User: What is the target, and where does the binder sit?

Model: The target is a YbaB/EbfC family nucleoid-associated protein from Streptosporangiales, possibly one domain of it. The site is mostly helical, rich in leucine, methionine and alanine, with some charged and aromatic side chains. All structures and binding outcomes here are predicted from modelled complexes, not measured.

User: Here is the target sequence: MDEMRELRARMERLTAAAALMDERVAEWSTREHTGRADEGRITATVDAVGTLRALDIHPLSMRRLDGRALAEAVLTAVRRAEASAEAAKEEMLRGGLEAAGLPHVADLLGDARRAFDERASPRDQPKPPAAGPPPPRAPWTF

And here is the starting 77-residue minibinder: SPEEEEKVEVVRQMFETFARIAGAFIRVAPALRPLFVDEFASSFGPFMEEFGRSSSPSARELERQMRAYQESLKRGR

Backbone model:
């Protein structure tokens, strides 16, 4: 009887955490991010995952910049938009892991970022620290 | 037994909710997969062991589903 009451309480807390996570992911997935260059005359817009969706170039940029300078300004705007999208993703992941009751989120997020970076330039294969005992946490742990 | 069937239903709901959460995180950040592999084993391992020994068809079916999910989670496909 008391075991079932505790089990149901854990299930309810997990369900609440899942609903919060669903809302955070849904909100994050609909966001667009902008980056600017050439004093705001060039604006790049990317979606939540960093895919370029729009590029707005003021006619003055076309007249003031030669082709090389214009291309560099566009790439700068795109890089800034992508950086904003990446920061928002990290914020969403951190908040979601915290809502799920994983208080060592910073370490886990750092490992995830390192894994992404090594994908681009794989010199080492770091072992995930999954072998260590987890601390007490989230209502879905027993 | 009615008591066991109630436990099976609660654990099924917890399992389905876990899978939803893990799927959302891994889709966004695949490097987090080992975290969820470890958490699943820790949180659901005892239930898979218990239900695998049960004579209840619903408990045995849930155990099979959880083990299939666990293999899918480990492989990433």
């Amino acid at each position: 009887m008391d075991e079932m009451r505790e089990l149901r309480a854990r299930m309810e807390r997990l369900t609440a955490a899942a609903a919060l996570m669903d809302e955070r992911v849904a909100e994050w997935s609909t966001r667009e991010h902008t980056g600017r260059a050439d004093e705001g005359r060039i604006t790049a817009t990317v979606d939540a995952v960093g895919t370029l969706r729009a590029l707005d170039i003021h006619p003055l940029s076309m007249r003031r910049l030669d082709g090389r300078a214009l291309a560099e300004a566009v790439l700068t705007a795109v890089r800034r938009a992508e950086a904003s999208a990446e920061a928002a993703k990290e914020e969403m992941l951190r908040g979601g892991l915290e809502a799920a009751g994983l208080p060592h989120v910073a370490d886990l997020l750092g490992d995830a970022r390192r894994a992404f970076d090594e994908r681009a330039s794989p010199r080492d294969q770091p072992k995930p620290p999954a072998a260590g005992p987890p601390p007490p946490r989230a209502p879905w742990t027993f | 037994s009615p008591e066991e069937e109630e436990k099976v239903e609660v654990v099924r709901q917890m399992f389905e909710t876990f899978a939803r959460i893990a799927g959302a995180f891994i889709r966004v950040a695949p490097a987090l997969r080992p975290l969820f592999v470890d958490e699943f084993a820790s949180s659901f391992g005892p239930f898979m062991e218990e239900f695998g020994r049960s004579s209840s068809p619903s408990a045995r079916e849930l155990e099979r589903q959880m083990r299939a999910y666990q293999e899918s989670l480990k492989r990433g496909r």

How do they meet?

Model: The binder's first helix runs from target M4, L7 and M11 to W28 and L93. Its second helix touches target L108, A112, W140 and F142.

User: What does F18→P/F47→T do to the binder?

Model: Computed binding goes down sharply. Binder F18 and F47 originally rest on target W140 and F142, respectively, and the variant cannot be placed reliably. Proline may disrupt the first helix, but two aromatic rings also disappear, so the cause is uncertain.

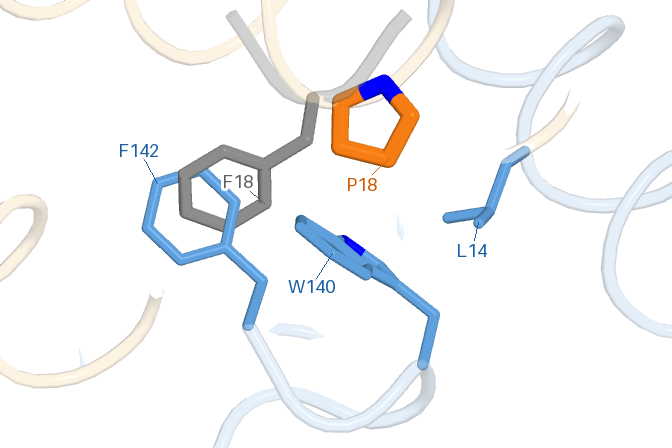
Binder F18→P with target L14, W140 and F142, showing the old side chain in gray, the new one in orange and target residues in blue. Dashes in these pictures mark polar contacts in a single prediction; the discussion ignores those that don't recur across predictions.

User: How about Q13→W/A24→V?

Model: This pair is expected to hurt. In the start, binder Q13 lies against target M11, and binder A24 grazes target V25. The variant has no dependable pose, so crowding by the larger side chains is only a possibility.

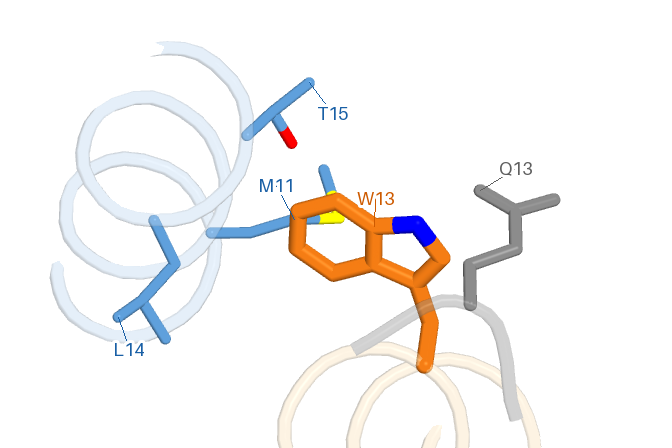
Binder Q13→W beside target M11, L14 and T15.

User: And L32→S/L35→G?

Model: Computed binding is about level, and the start is kept. The leucines cover target L108 and A112, whereas serine just brushes target L109 and glycine skims V105 and L108. The binder shifts, bringing its F36 onto target L97 and V105, which may offset the lost packing.

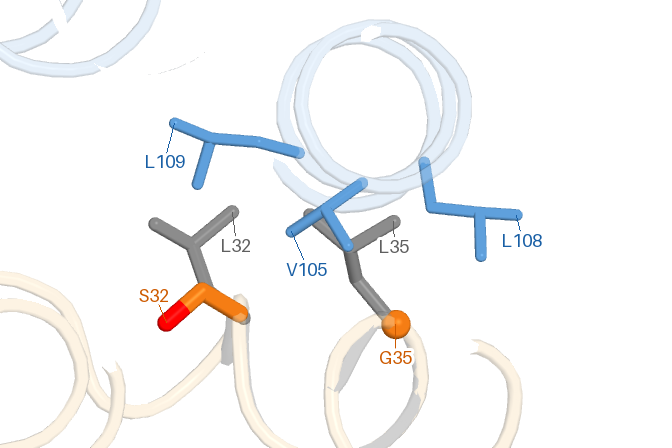
Binder L32→S/L35→G near target V105, L108 and L109, with the old binder overlaid on the new pose.

User: What happens with R20→A/L35→F?

Model: It is inferior to the start by the score. Alanine cannot keep the salt bridge from binder R20 to target D22, and phenylalanine replaces a leucine that meets target L108. Losing the charge pair is a plausible cost, though the new contacts are too uncertain to read.

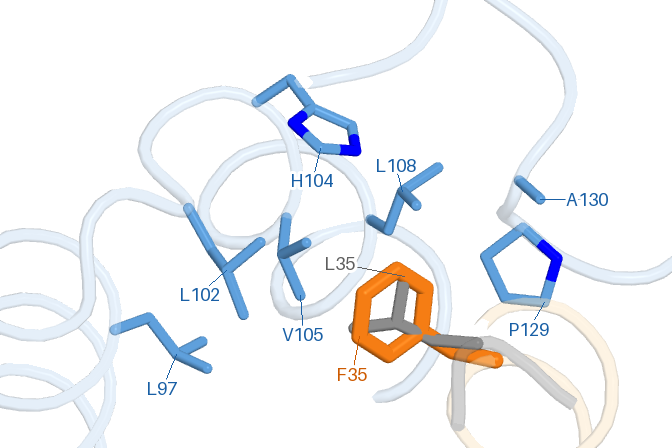
Binder L35→F with target residues including L97, L102, V105 and L108.

User: What about A24→R/P30→V?

Model: These mutations are expected to hurt badly. Binder A24 only just reaches target V25, and binder P30 has no consistent partner. No trustworthy complex emerges. Arginine may fit poorly near nonpolar V25, or the proline may help shape the beginning of the second helix.

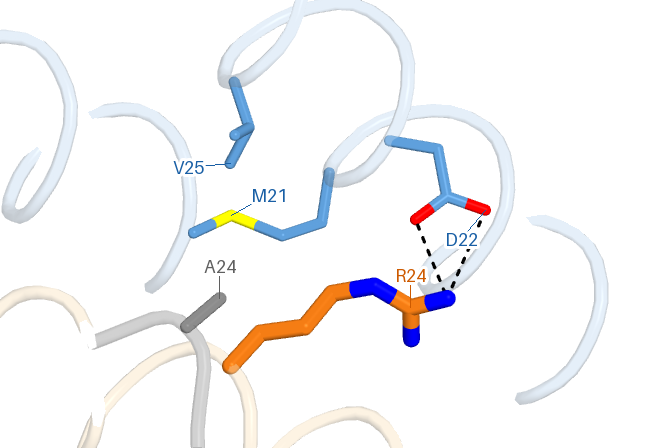
Binder A24→R beside target M21, D22 and V25.

User: How does M14→V/F25→W fare?

Model: Computed binding falls a long way. Binder M14 nestles against target L7, M11 and F142, and binder F25 against target M21, L93, G96 and L97. The new arrangement is unresolved, but valine might lack methionine's reach, and tryptophan might be too bulky.

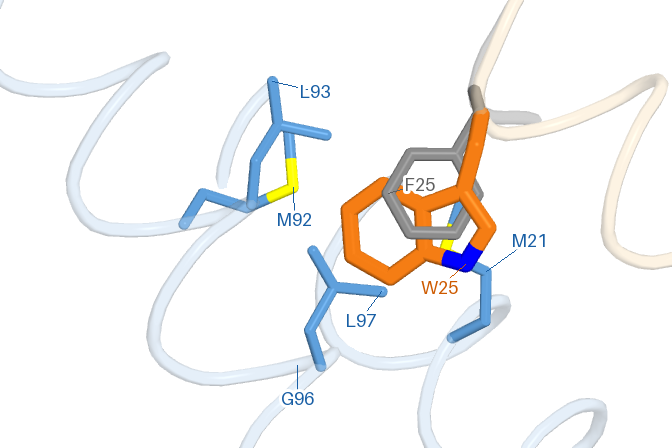
Binder F25→W among target M21, M92, L93, G96 and L97.

User: And F18→M/V28→L?

Model: This variant is far superior by the score and becomes the best design so far. Binder M18 keeps the contact with target W140. Binder L28 still meets target W28 and L93, gives up M92 and makes a backbone hydrogen bond to K89. Elsewhere, binder V11, I21 and L32 gain target L7, M21 and L97, respectively. Leucine's longer reach and methionine's flexibility may seat the helices better, but neither mutation can be credited alone.

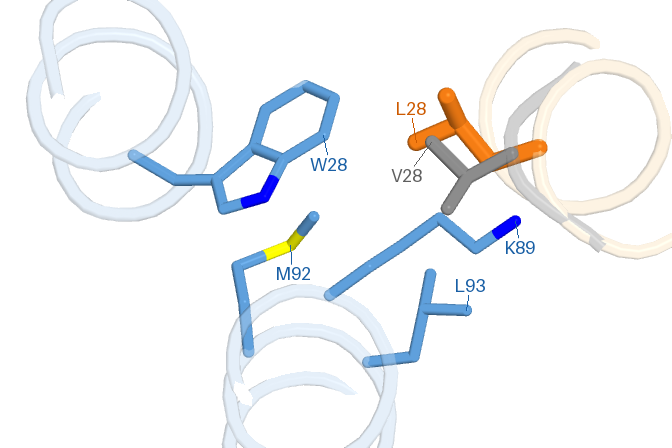
Binder V28→L with target W28, K89, M92 and L93.

User: Building on that, what does M18→Y/L35→A do?

Model: Computed binding hardly moves, so neither mutation is carried forward. Binder residue 18 trades target W140 for a glancing touch on L14, while binder residue 35 keeps target V105 and loses L108. Those lost contacts appear dispensable here.

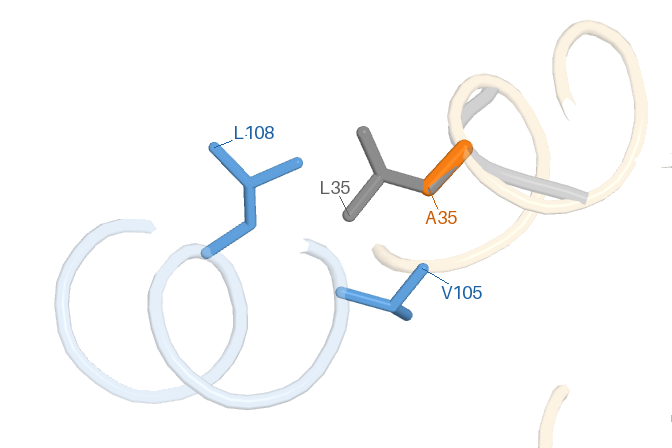
Binder L35→A near target V105 and L108, with the old binder overlaid on the new pose.

User: What about V10→M/M14→Y?

Model: Computed binding goes down. Both original residues touch target M11, and neither replacement does. The pose shifts, and binder E6 and M18 stop packing against target R8 and W140, respectively. The larger side chains may displace the helix in a way that new contacts elsewhere cannot repay.

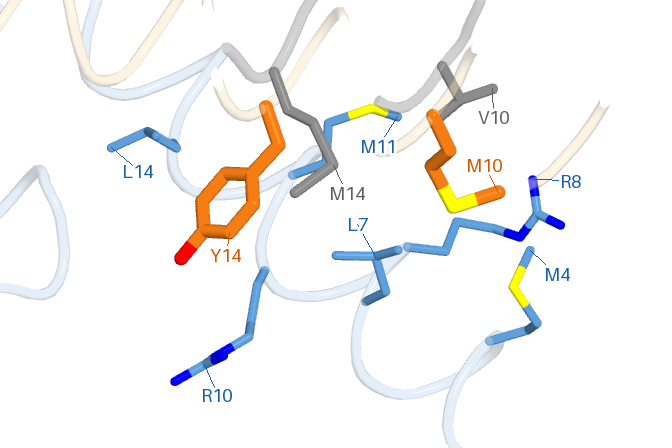
Binder V10→M/M14→Y with target M4, L7, R8, R10, M11 and L14.

User: How does L32→E/S43→Y compare?

Model: By the score, it is inferior to the best design so far. Binder residue 32 moves from target L97 to L109, putting a charge beside a leucine. Binder S43 hydrogen-bonds to target W140, whereas tyrosine lies against target R10 in a shifted pose. Either the charge or the added bulk could be responsible.

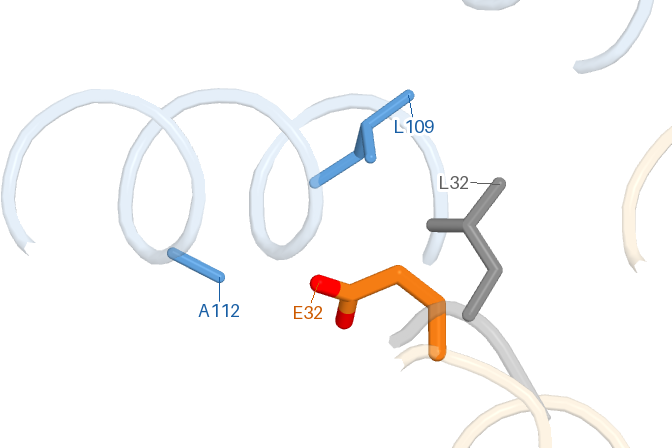
Binder L32→E near target L109 and A112, with the old binder overlaid on the new pose.

User: And L28→E/L35→M?

Model: The pair is expected to hurt greatly. Binder E28 retains target L93 and the backbone hydrogen bond to K89, but loses W28. Binder M35 keeps target V105 and L108 and adds L102. The likelier cost is a carboxylate, which prefers water, replacing leucine against a hydrophobic patch, although that change is not isolated.

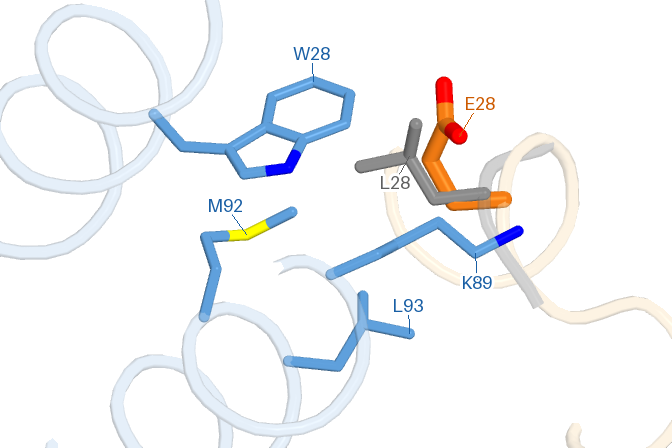
Binder L28→E with target W28, K89, M92 and L93.

User: What does K7→D/S43→M do?

Model: It sends computed binding down. Reversing the charge of binder K7 removes its salt bridge to target E3, and binder residue 43 leaves target W140 for L7, R10 and M11. As the binder repositions, its E6 also loses the salt bridge to target R8. The added packing apparently fails to cover these losses.

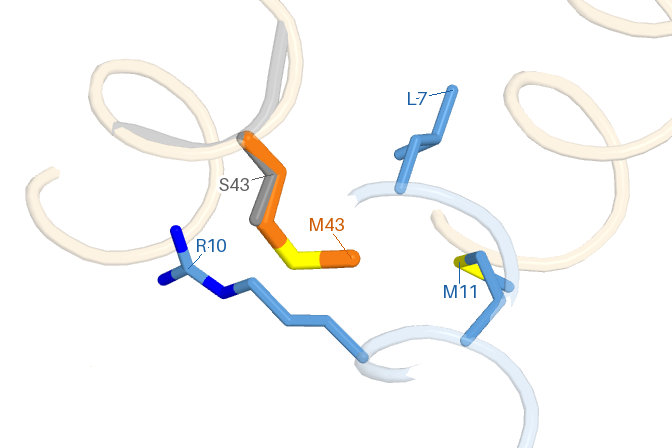
Binder S43→M near target L7, R10 and M11, with the old binder overlaid on the new pose.

User: How about L32→V/F47→I?

Model: This variant is inferior by the score. Binder L32 and F47 reach target L97 and L7, respectively, but valine only skims target L109 and isoleucine has no lasting contact. Both replacements remain hydrophobic, so size or shape is the probable issue.

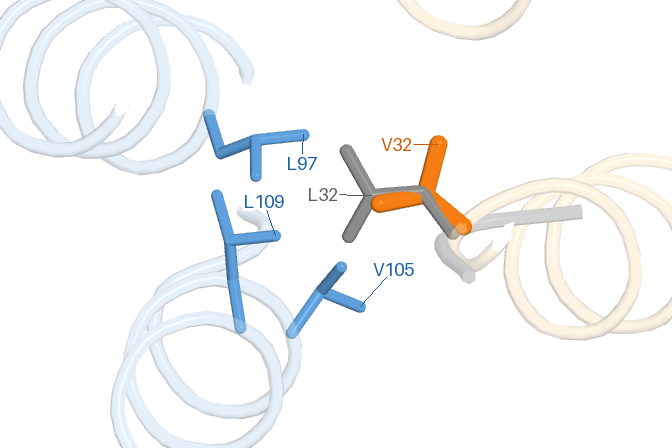
Binder L32→V beside target L97, V105 and L109.

User: What happens with T17→A/F25→A?

Model: This pair is expected to help, and it joins the best design so far. Binder A17 keeps target L14, while binder A25 loses target M21 and L97 and scarcely reaches L93. The pose adjusts, and binder M18, R20 and I21 gain target L14, A18 and A17, respectively, though some other contacts lapse. Small, helix-friendly alanines may let the first helix settle more favorably.

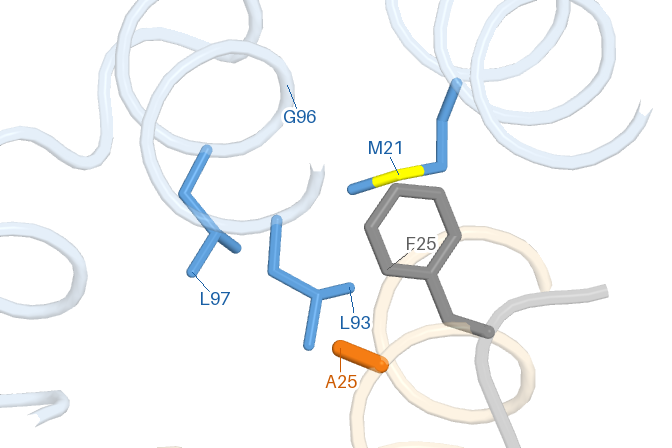
Binder F25→A among target M21, L93, G96 and L97.

User: From there, what does Q13→P/M14→A do?

Model: Computed binding drops. Binder residue 13 exchanges target M11 for a faint contact with T15. Binder M14 spans target L7, R10 and M11, but alanine retains only M11. The salt bridge from binder K7 to target E3 also goes. Lost packing and a proline-distorted helix could both contribute.

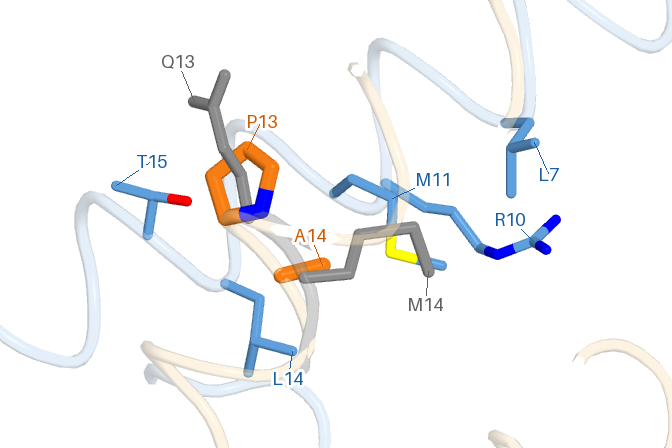
Binder Q13→P/M14→A with target L7, R10, M11, L14 and T15.

User: And P30→A/G76→N?

Model: The result is far inferior by the score. Binder P30 now rests on target F116, while binder G76, in a loop, has no regular partner. The variant's placement is uncertain, so contacts cannot settle the cause. Proline's packing or its rigidity may matter.

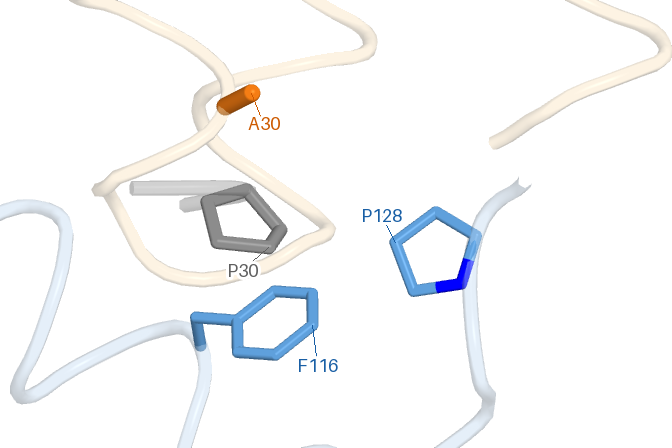
Binder P30→A near target F116 and P128, with the variant overlaid on the earlier design's pose.

User: What about R12→H/Q13→N?

Model: It is expected to make little difference, and it is not adopted. Neither side chain at binder position 12 steadily engages the target, and binder N13 meets target M11 as glutamine does. The salt bridge from binder K7 to target E3 disappears without an evident net cost.

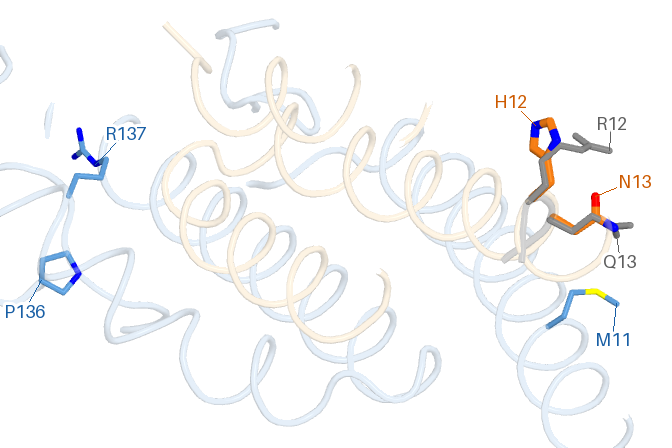
Binder R12→H/Q13→N with target M11, P136 and R137.

User: Which design comes out best overall?

Model: The one carrying T17→A/F18→M/F25→A/V28→L. Its computed binding is far above that of the start, and its interface is confidently predicted.

Its sequence is: SPEEEEKVEVVRQMFEAMARIAGAAIRLAPALRPLFVDEFASSFGPFMEEFGRSSSPSARELERQMRAYQESLKRGR

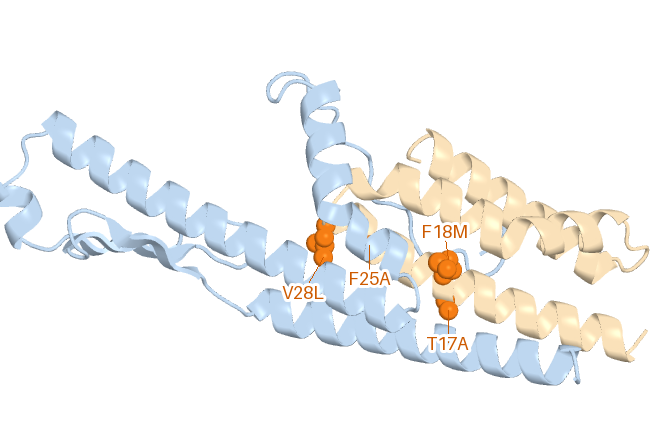
The whole final complex, with the target in pale blue, the binder in pale orange and side chains that differ from the start as orange spheres.

User: So what does this target want from a binder?

Model: The predictions favor a hydrophobic first-helix face with moderately sized side chains, though paired mutations leave individual preferences tentative. Binder V10 and M14 cover target L7 and M11, binder M18 and I21 meet target L14, and binder L28 lies against target V25, W28 and L93. Alanines are favored together at binder positions 17 and 25. Alongside this face, binder E6 and R20 supply opposite charges for target R8 and D22.

On the second helix, the favored design places binder P30 against target F116, binder L32 against target L109, binder F36 against target L97, L102 and V105, and binder F47 against target L7. Binder position 35 appears to tolerate small residues.

The predictions disfavor variants that put proline within the first helix, glutamate at binder position 28 or 32, or larger side chains at 24 or 43, as well as those that replace binder M14, R20, P30 or F47.